Target, the probable septum site-determining protein MinC from an unclassified Clostridium (possibly a single domain): MRRAVKKETAKDETKEVKELGLHGIKKSFNKEIATSKTKFYKGSLRSGQKIEFEGSLVILGDVNAGAEVLAEDNVVVLGNLRGMAHAGAKGNKEAIIAAASIESAQVRIADIVKEIEKESDSEEIAKYAYVNKEGEIILTQ

Starting binder, a 114-residue nanobody: QVQLVESGGGLVQAGGSLRLSCAASGSSIRDSPTGWYRQAPGKQRELVAAILASGETYYADSVKGRFTLSRDNAKNTVYLQMNSLKPEDTAVYYCNVFGERVYWGQGTQVTVSS

Modelled complex:
């Protein structure tokens, strides 16, 4: 009989991006839940403010231009990242930076620096930064 | 895959209340940080409220005391109860989930008339 099985319209339109983001974000949040080495900062940071922690940092707010956050491990910003974020500050290249939006910002992982400039409202909004095997910071969704 | 559907927006007079819902499908949100964001015309999107897997919550200073975030794990839904609404609260409200990636809903319009 020629009746087709109904196929779900399940989307895999982000399969490649999903796989990359899955590793970074899932790993970071699992560690956040399970470890006492994560510091939660409640609030946004303004120009001239800096916070450091010998572990991972989760910012419950924005990191605005002129503000700096440094962590020995991961940095997660639940708001917008517009300032400087430094993950893996003592050399951990496996550290990641995640945010609701990575906008015009400076991101650092270990000793690697990348400046991010947004010139158009239609650009893809990066949410995740990591170091690839070539030692370069990659921004992805 | 996680899909998020916001609802509950609309037009309301200043001083009124609205309850936004963000229903998630595809994966449980129990262990994922979730948040509500808003974007007013001509402004950048801002974090309004968030809830961590632990149940710990955050509220922006502009909404603290007026907005309440809650999570119903059985319905896989996050709610934002908005009381004492002001014209300044007018915006498109989005929910998100920090799961295996950052997932966003489509947004729901909230308009507060003076």

The site on MinC combines helix residues (F29, N30, I33), strand residues (F40, K42, L60, V76, A98, A99, K127, Y128) and nearby loops (including L78, R82 and A100). Numbering is sequential along each chain, with no antibody scheme. All structures and outcomes here are computed predictions, not laboratory measurements.

The first mutant combines A53M in CDR2 with F98I and R101N in CDR3. The starting nanobody cannot be placed reliably on MinC, so the old contacts are unknown. This variant is predicted to bind less tightly than the start. Its placement is also uncertain, leaving no structural explanation, and the start remains the current lead.

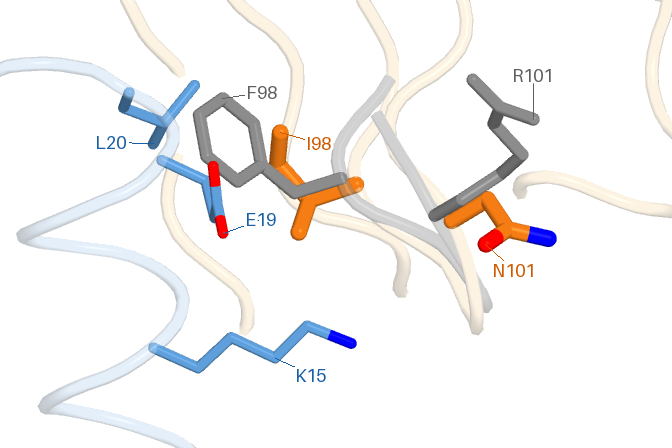
F98I and R101N near target K15, E19 and L20, with the old binder overlaid on the new pose (old side chains gray, new orange, target blue). Throughout, dashed lines are the polar contacts of just the one model drawn; only those that persist from model to model count as bonds in the text.

P33I replaces a CDR1 proline whose contacts are likewise unknown. The predicted change in binding is an increase, and the replacement is kept. The isoleucine makes no consistent target contact, so the benefit may come from freeing the backbone of proline's constraints.

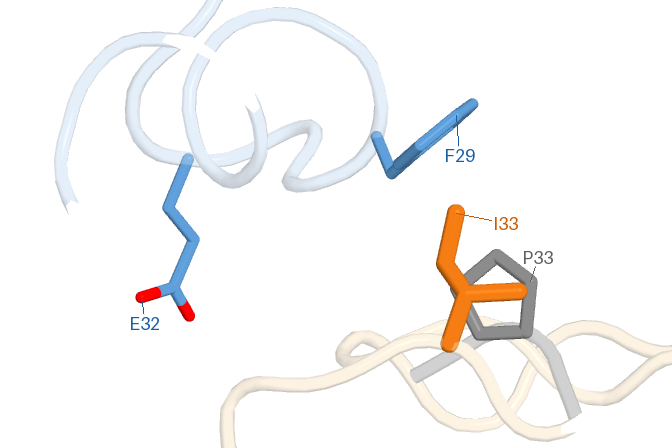
P33I with target F29 and E32.

D31S and I33L in CDR1 come with E56L in CDR2, all at positions lacking steady contact with MinC. The model predicts severely impaired binding. The mutant has no reliable pose, and the blame cannot be divided among its replacements.

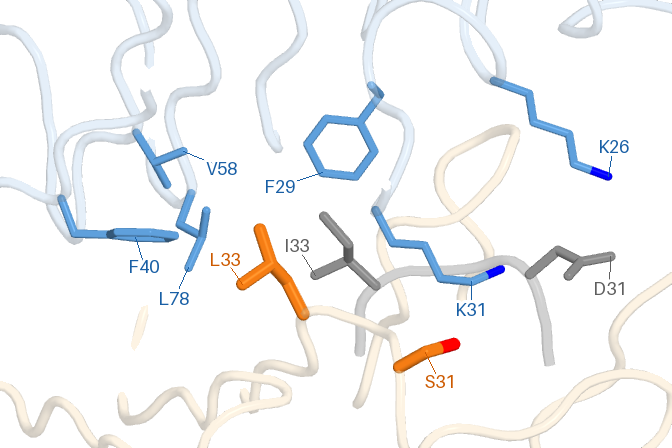
I33L and D31S with target K26, F29, K31, F40, V58 and L78.

S32V and T34V in CDR1 and E100D in CDR3 also replace residues with no persistent target partner. This variant is expected to bind more tightly than the current lead, and all three carry forward. Binder D100 packs against and hydrogen-bonds with target H23 and K26, the latter through a backbone bond. V32 grazes target N30, while V34 has no steady contact. A short acidic side chain plausibly suits the histidine and lysine, but its contribution is not isolated.

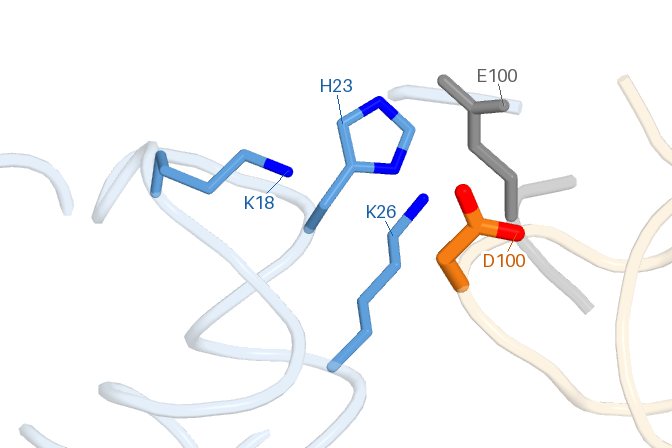
E100D with target K18, H23 and K26.

I33V shortens a CDR1 residue that now rests against target L78. The computed effect on binding is a decrease, so isoleucine stays. Valine still reaches L78 but, being a carbon smaller, may fill this hydrophobic space less completely.

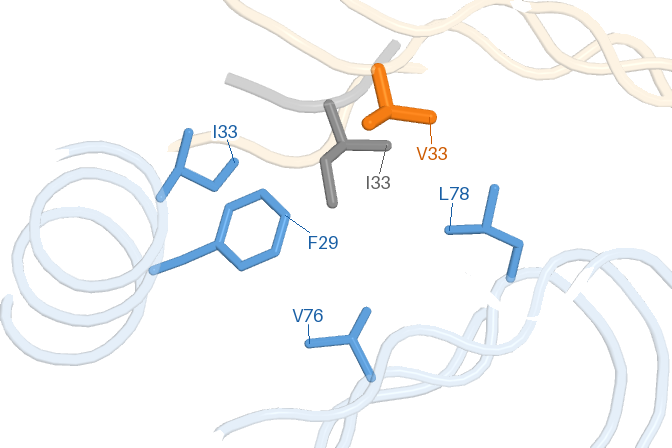
Binder I33V with target F29, I33, V76 and L78.

D31G removes a CDR1 side chain that only brushes target N30. The model indicates improved binding, and this becomes the current lead. Glycine keeps the light contact, and binder A53 gains packing against target I33. Added flexibility or the loss of charge may let the loops settle against the helix.

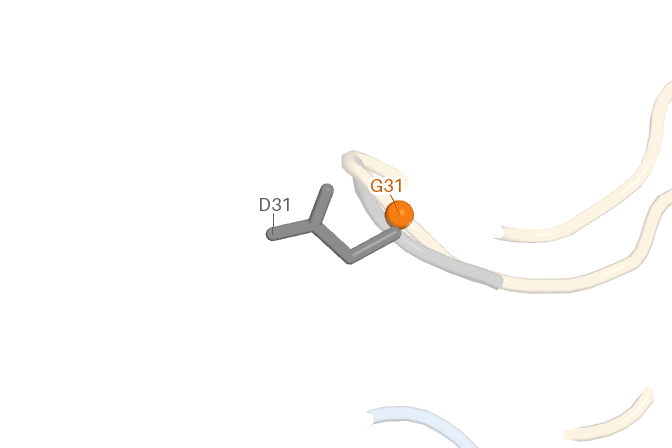
D31G, with no target residue close enough to draw.

A53P in CDR2 is combined with G99M and R101G in CDR3. Beforehand, A53 lies against target I33 and A34, G99 has a backbone hydrogen bond to target Y128, and R101 leans on target Q141. The variant is predicted to bind more tightly than the current lead, and all three are kept. P53 still meets target I33, M99 skims target F29, N30 and Y128, and G101 just reaches Y128. Binder F98 and V102 lose their packing against target A100 and Y128, respectively. These contacts do not explain the gain.

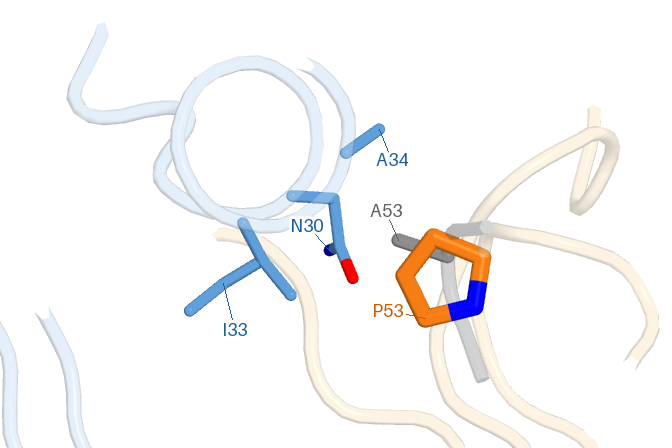
A53P with target N30, I33 and A34.

V102I enlarges a CDR3 residue that sits against target K127. Predicted binding decreases, and valine stays. Isoleucine keeps K127 and adds packing and a backbone hydrogen bond with target Y128, but the pose shifts. Binder I33 and F98 lose their backbone hydrogen bonds to target N30, and F98 leaves target A98. The local gain seems to cost more valuable contacts elsewhere.

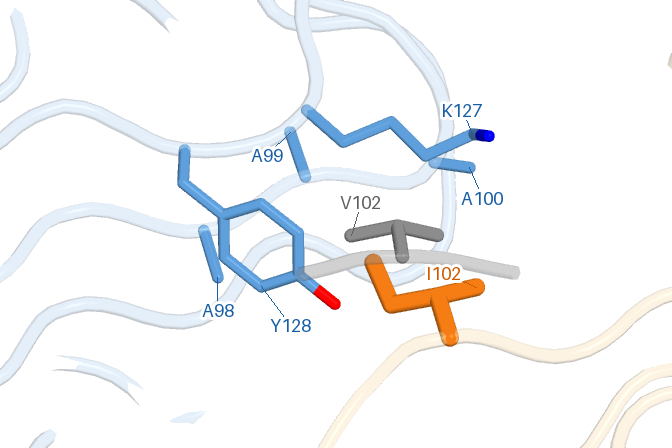
V102I with target A98, A99, A100, K127 and Y128.

V102I returns alongside V32F and D100Y. In the current lead, V102 contacts target K127, V32 packs against target N30, and D100 now only grazes target K27 and Y128. The model reports impaired binding. F32 keeps N30, Y100 meets target H23, and I102 again engages Y128. Binder I33 gains target I33, and binder Y58 hydrogen-bonds to the backbone of target L60. However, the same N30 bonds and A98 packing disappear as with V102I alone, suggesting a shared cause.

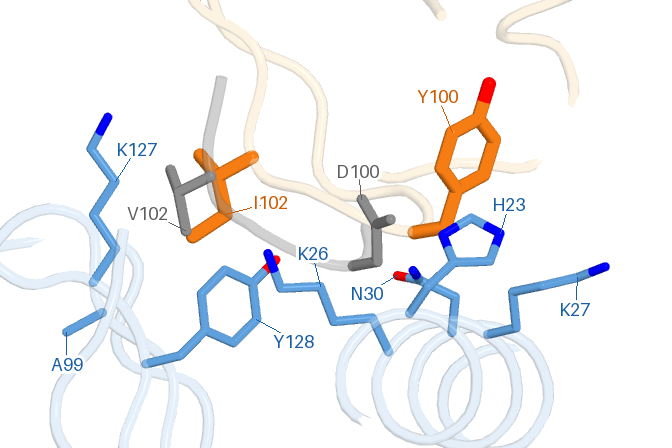
V102I and D100Y with target H23, K26, K27, N30, A99, K127 and Y128.

F98V replaces a CDR3 residue that nestles among target F29, V76, L78, A98 and A99 and has a backbone hydrogen bond to N30. The variant is expected to bind far less tightly than the current lead. Of those partners, valine retains only V76. The pose shifts, and despite new contacts elsewhere, binder I33 loses its bond to target N30 and V102 leaves target K127. Valine is probably too small for the hydrophobic pocket that the ring fills.

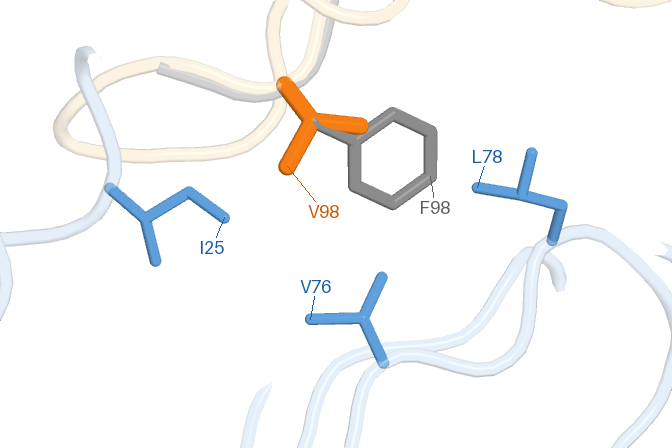
F98V with target I25, V76 and L78, the old binder overlaid on the new pose.

R30S in CDR1 and S54D in CDR2 alter residues with no steady target contact, while the accompanying D100E alters one that lightly touches target K27 and Y128. Predicted binding is about unchanged, and the current lead stands. S30 and D54 remain unengaged, and E100 brushes target K26 and Y128. All three positions appear peripheral in this pose.

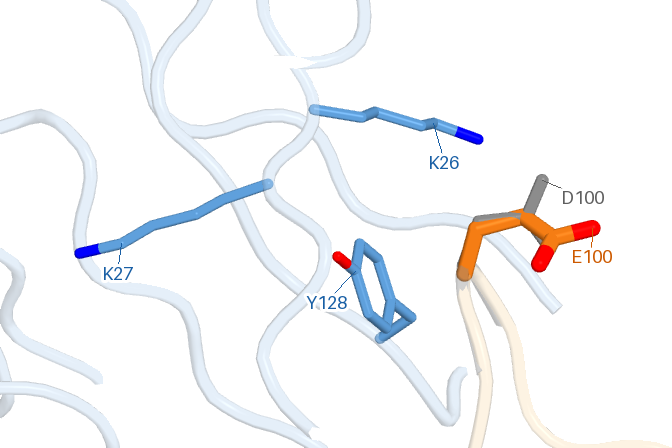
D100E with target K26, K27 and Y128.

F98M, D100V and G101M change the pocket-filling ring and two CDR3 residues that skim target Y128. The model gives greatly impaired binding. No dependable pose emerges. Losing the ring is a likely contributor, given F98V, though the other replacements may matter too.

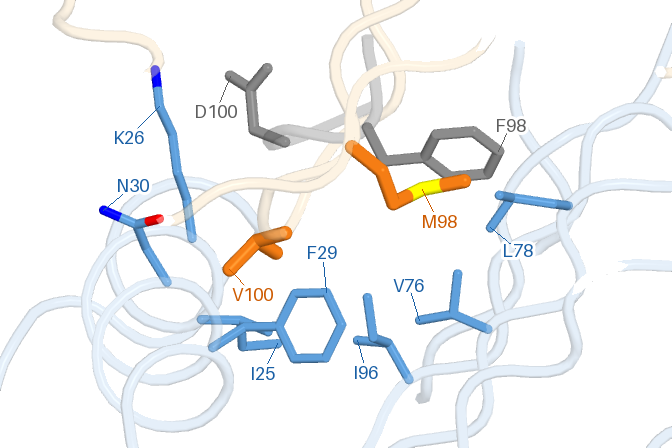
F98M and D100V with target I25, K26, F29, N30, V76, L78 and I96.

L52W enlarges a CDR2 residue resting on target F40. This variant is predicted to bind far less tightly than the current lead. Tryptophan reaches both F40 and target L60, but hydrogen bonds from binder I33 to target N30 and from binder Q44 to target R82 are lost. Its bulk may nudge the nanobody out of register.

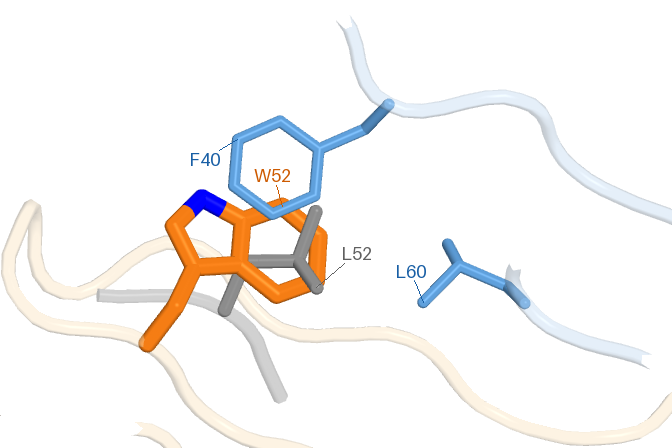
L52W with target F40 and L60.

A50L lengthens a CDR2 residue in faint contact with target L78. The computed change in binding is a large decrease. The mutant cannot be placed with confidence, perhaps because there is too little room for leucine here.

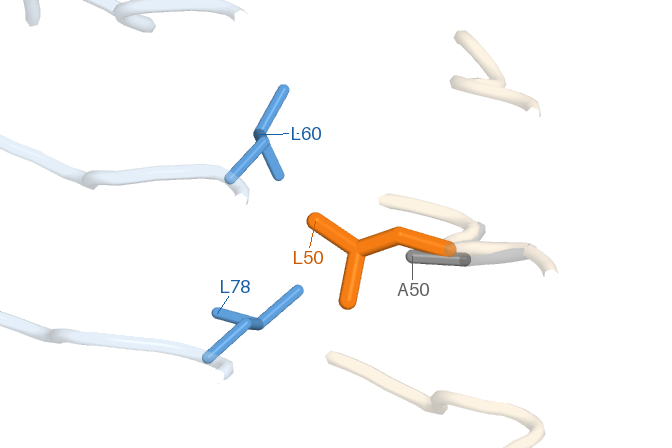
A50L with target L60 and L78, the mutant overlaid on the earlier pose.

P53S, F98I and V102W replace residues that pack against target I33, the hydrophobic pocket and target K127, respectively. The model predicts strongly impaired binding. In a shifted pose, S53 has no steady contact and I98 keeps only target F29, while W102 spreads over target L78, A98, A99, A100, K127 and Y128. CDR2 gains contacts with target K42 and L60, but binder I33 loses target N30 and L78, and binder W104 loses target A100. The tryptophan may be taking space vacated by F98, although no single replacement is isolated.

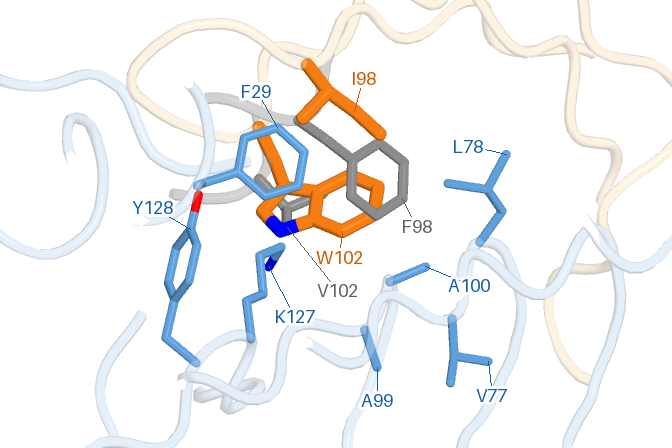
V102W and F98I with target F29, V77, L78, A99, A100, K127 and Y128.

The best design overall carries D31G, S32V, P33I, T34V, A53P, G99M, E100D and R101G. It has a confidently modelled interface and is predicted to bind far better than the start.

Its sequence: QVQLVESGGGLVQAGGSLRLSCAASGSSIRGVIVGWYRQAPGKQRELVAAILPSGETYYADSVKGRFTLSRDNAKNTVYLQMNSLKPEDTAVYYCNVFMDGVYWGQGTQVTVSS

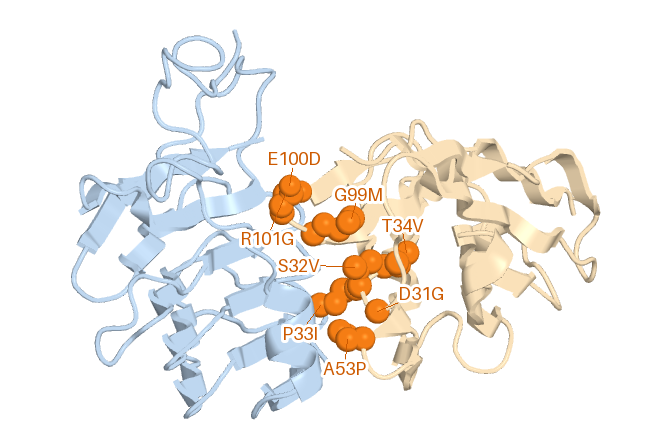
The final complex, with MinC pale blue, the nanobody pale orange and side chains that differ from the start as orange spheres.

Against MinC, the predictions favor a closely fitted hydrophobic interface centred on binder F98, whose aromatic ring sits among target F29, V76, L78, A98 and A99. They favor isoleucine at binder position 33, against target L78, with backbone hydrogen bonds from both I33 and F98 to target N30. Around this core, modest nonpolar side chains suit the binder: alanine at 50, leucine at 52 against target F40, and valine at 102 against target K127. Glycine is preferred to aspartate at 31. Binder V32 and P53 line the target helix, though neither is tested alone. The unchanged binder residues Y37, L47, Y58 and W104 extend the packing over target L78, L60, K42, A100 and K127, and Q44 hydrogen-bonds to target R82.

The predictions disfavor removing the ring at binder position 98, placing proline or valine at 33, and adding bulk at 50, 52 or 102. Extra local contacts are a poor trade when the backbone hydrogen bonds to target N30 are lost along the way.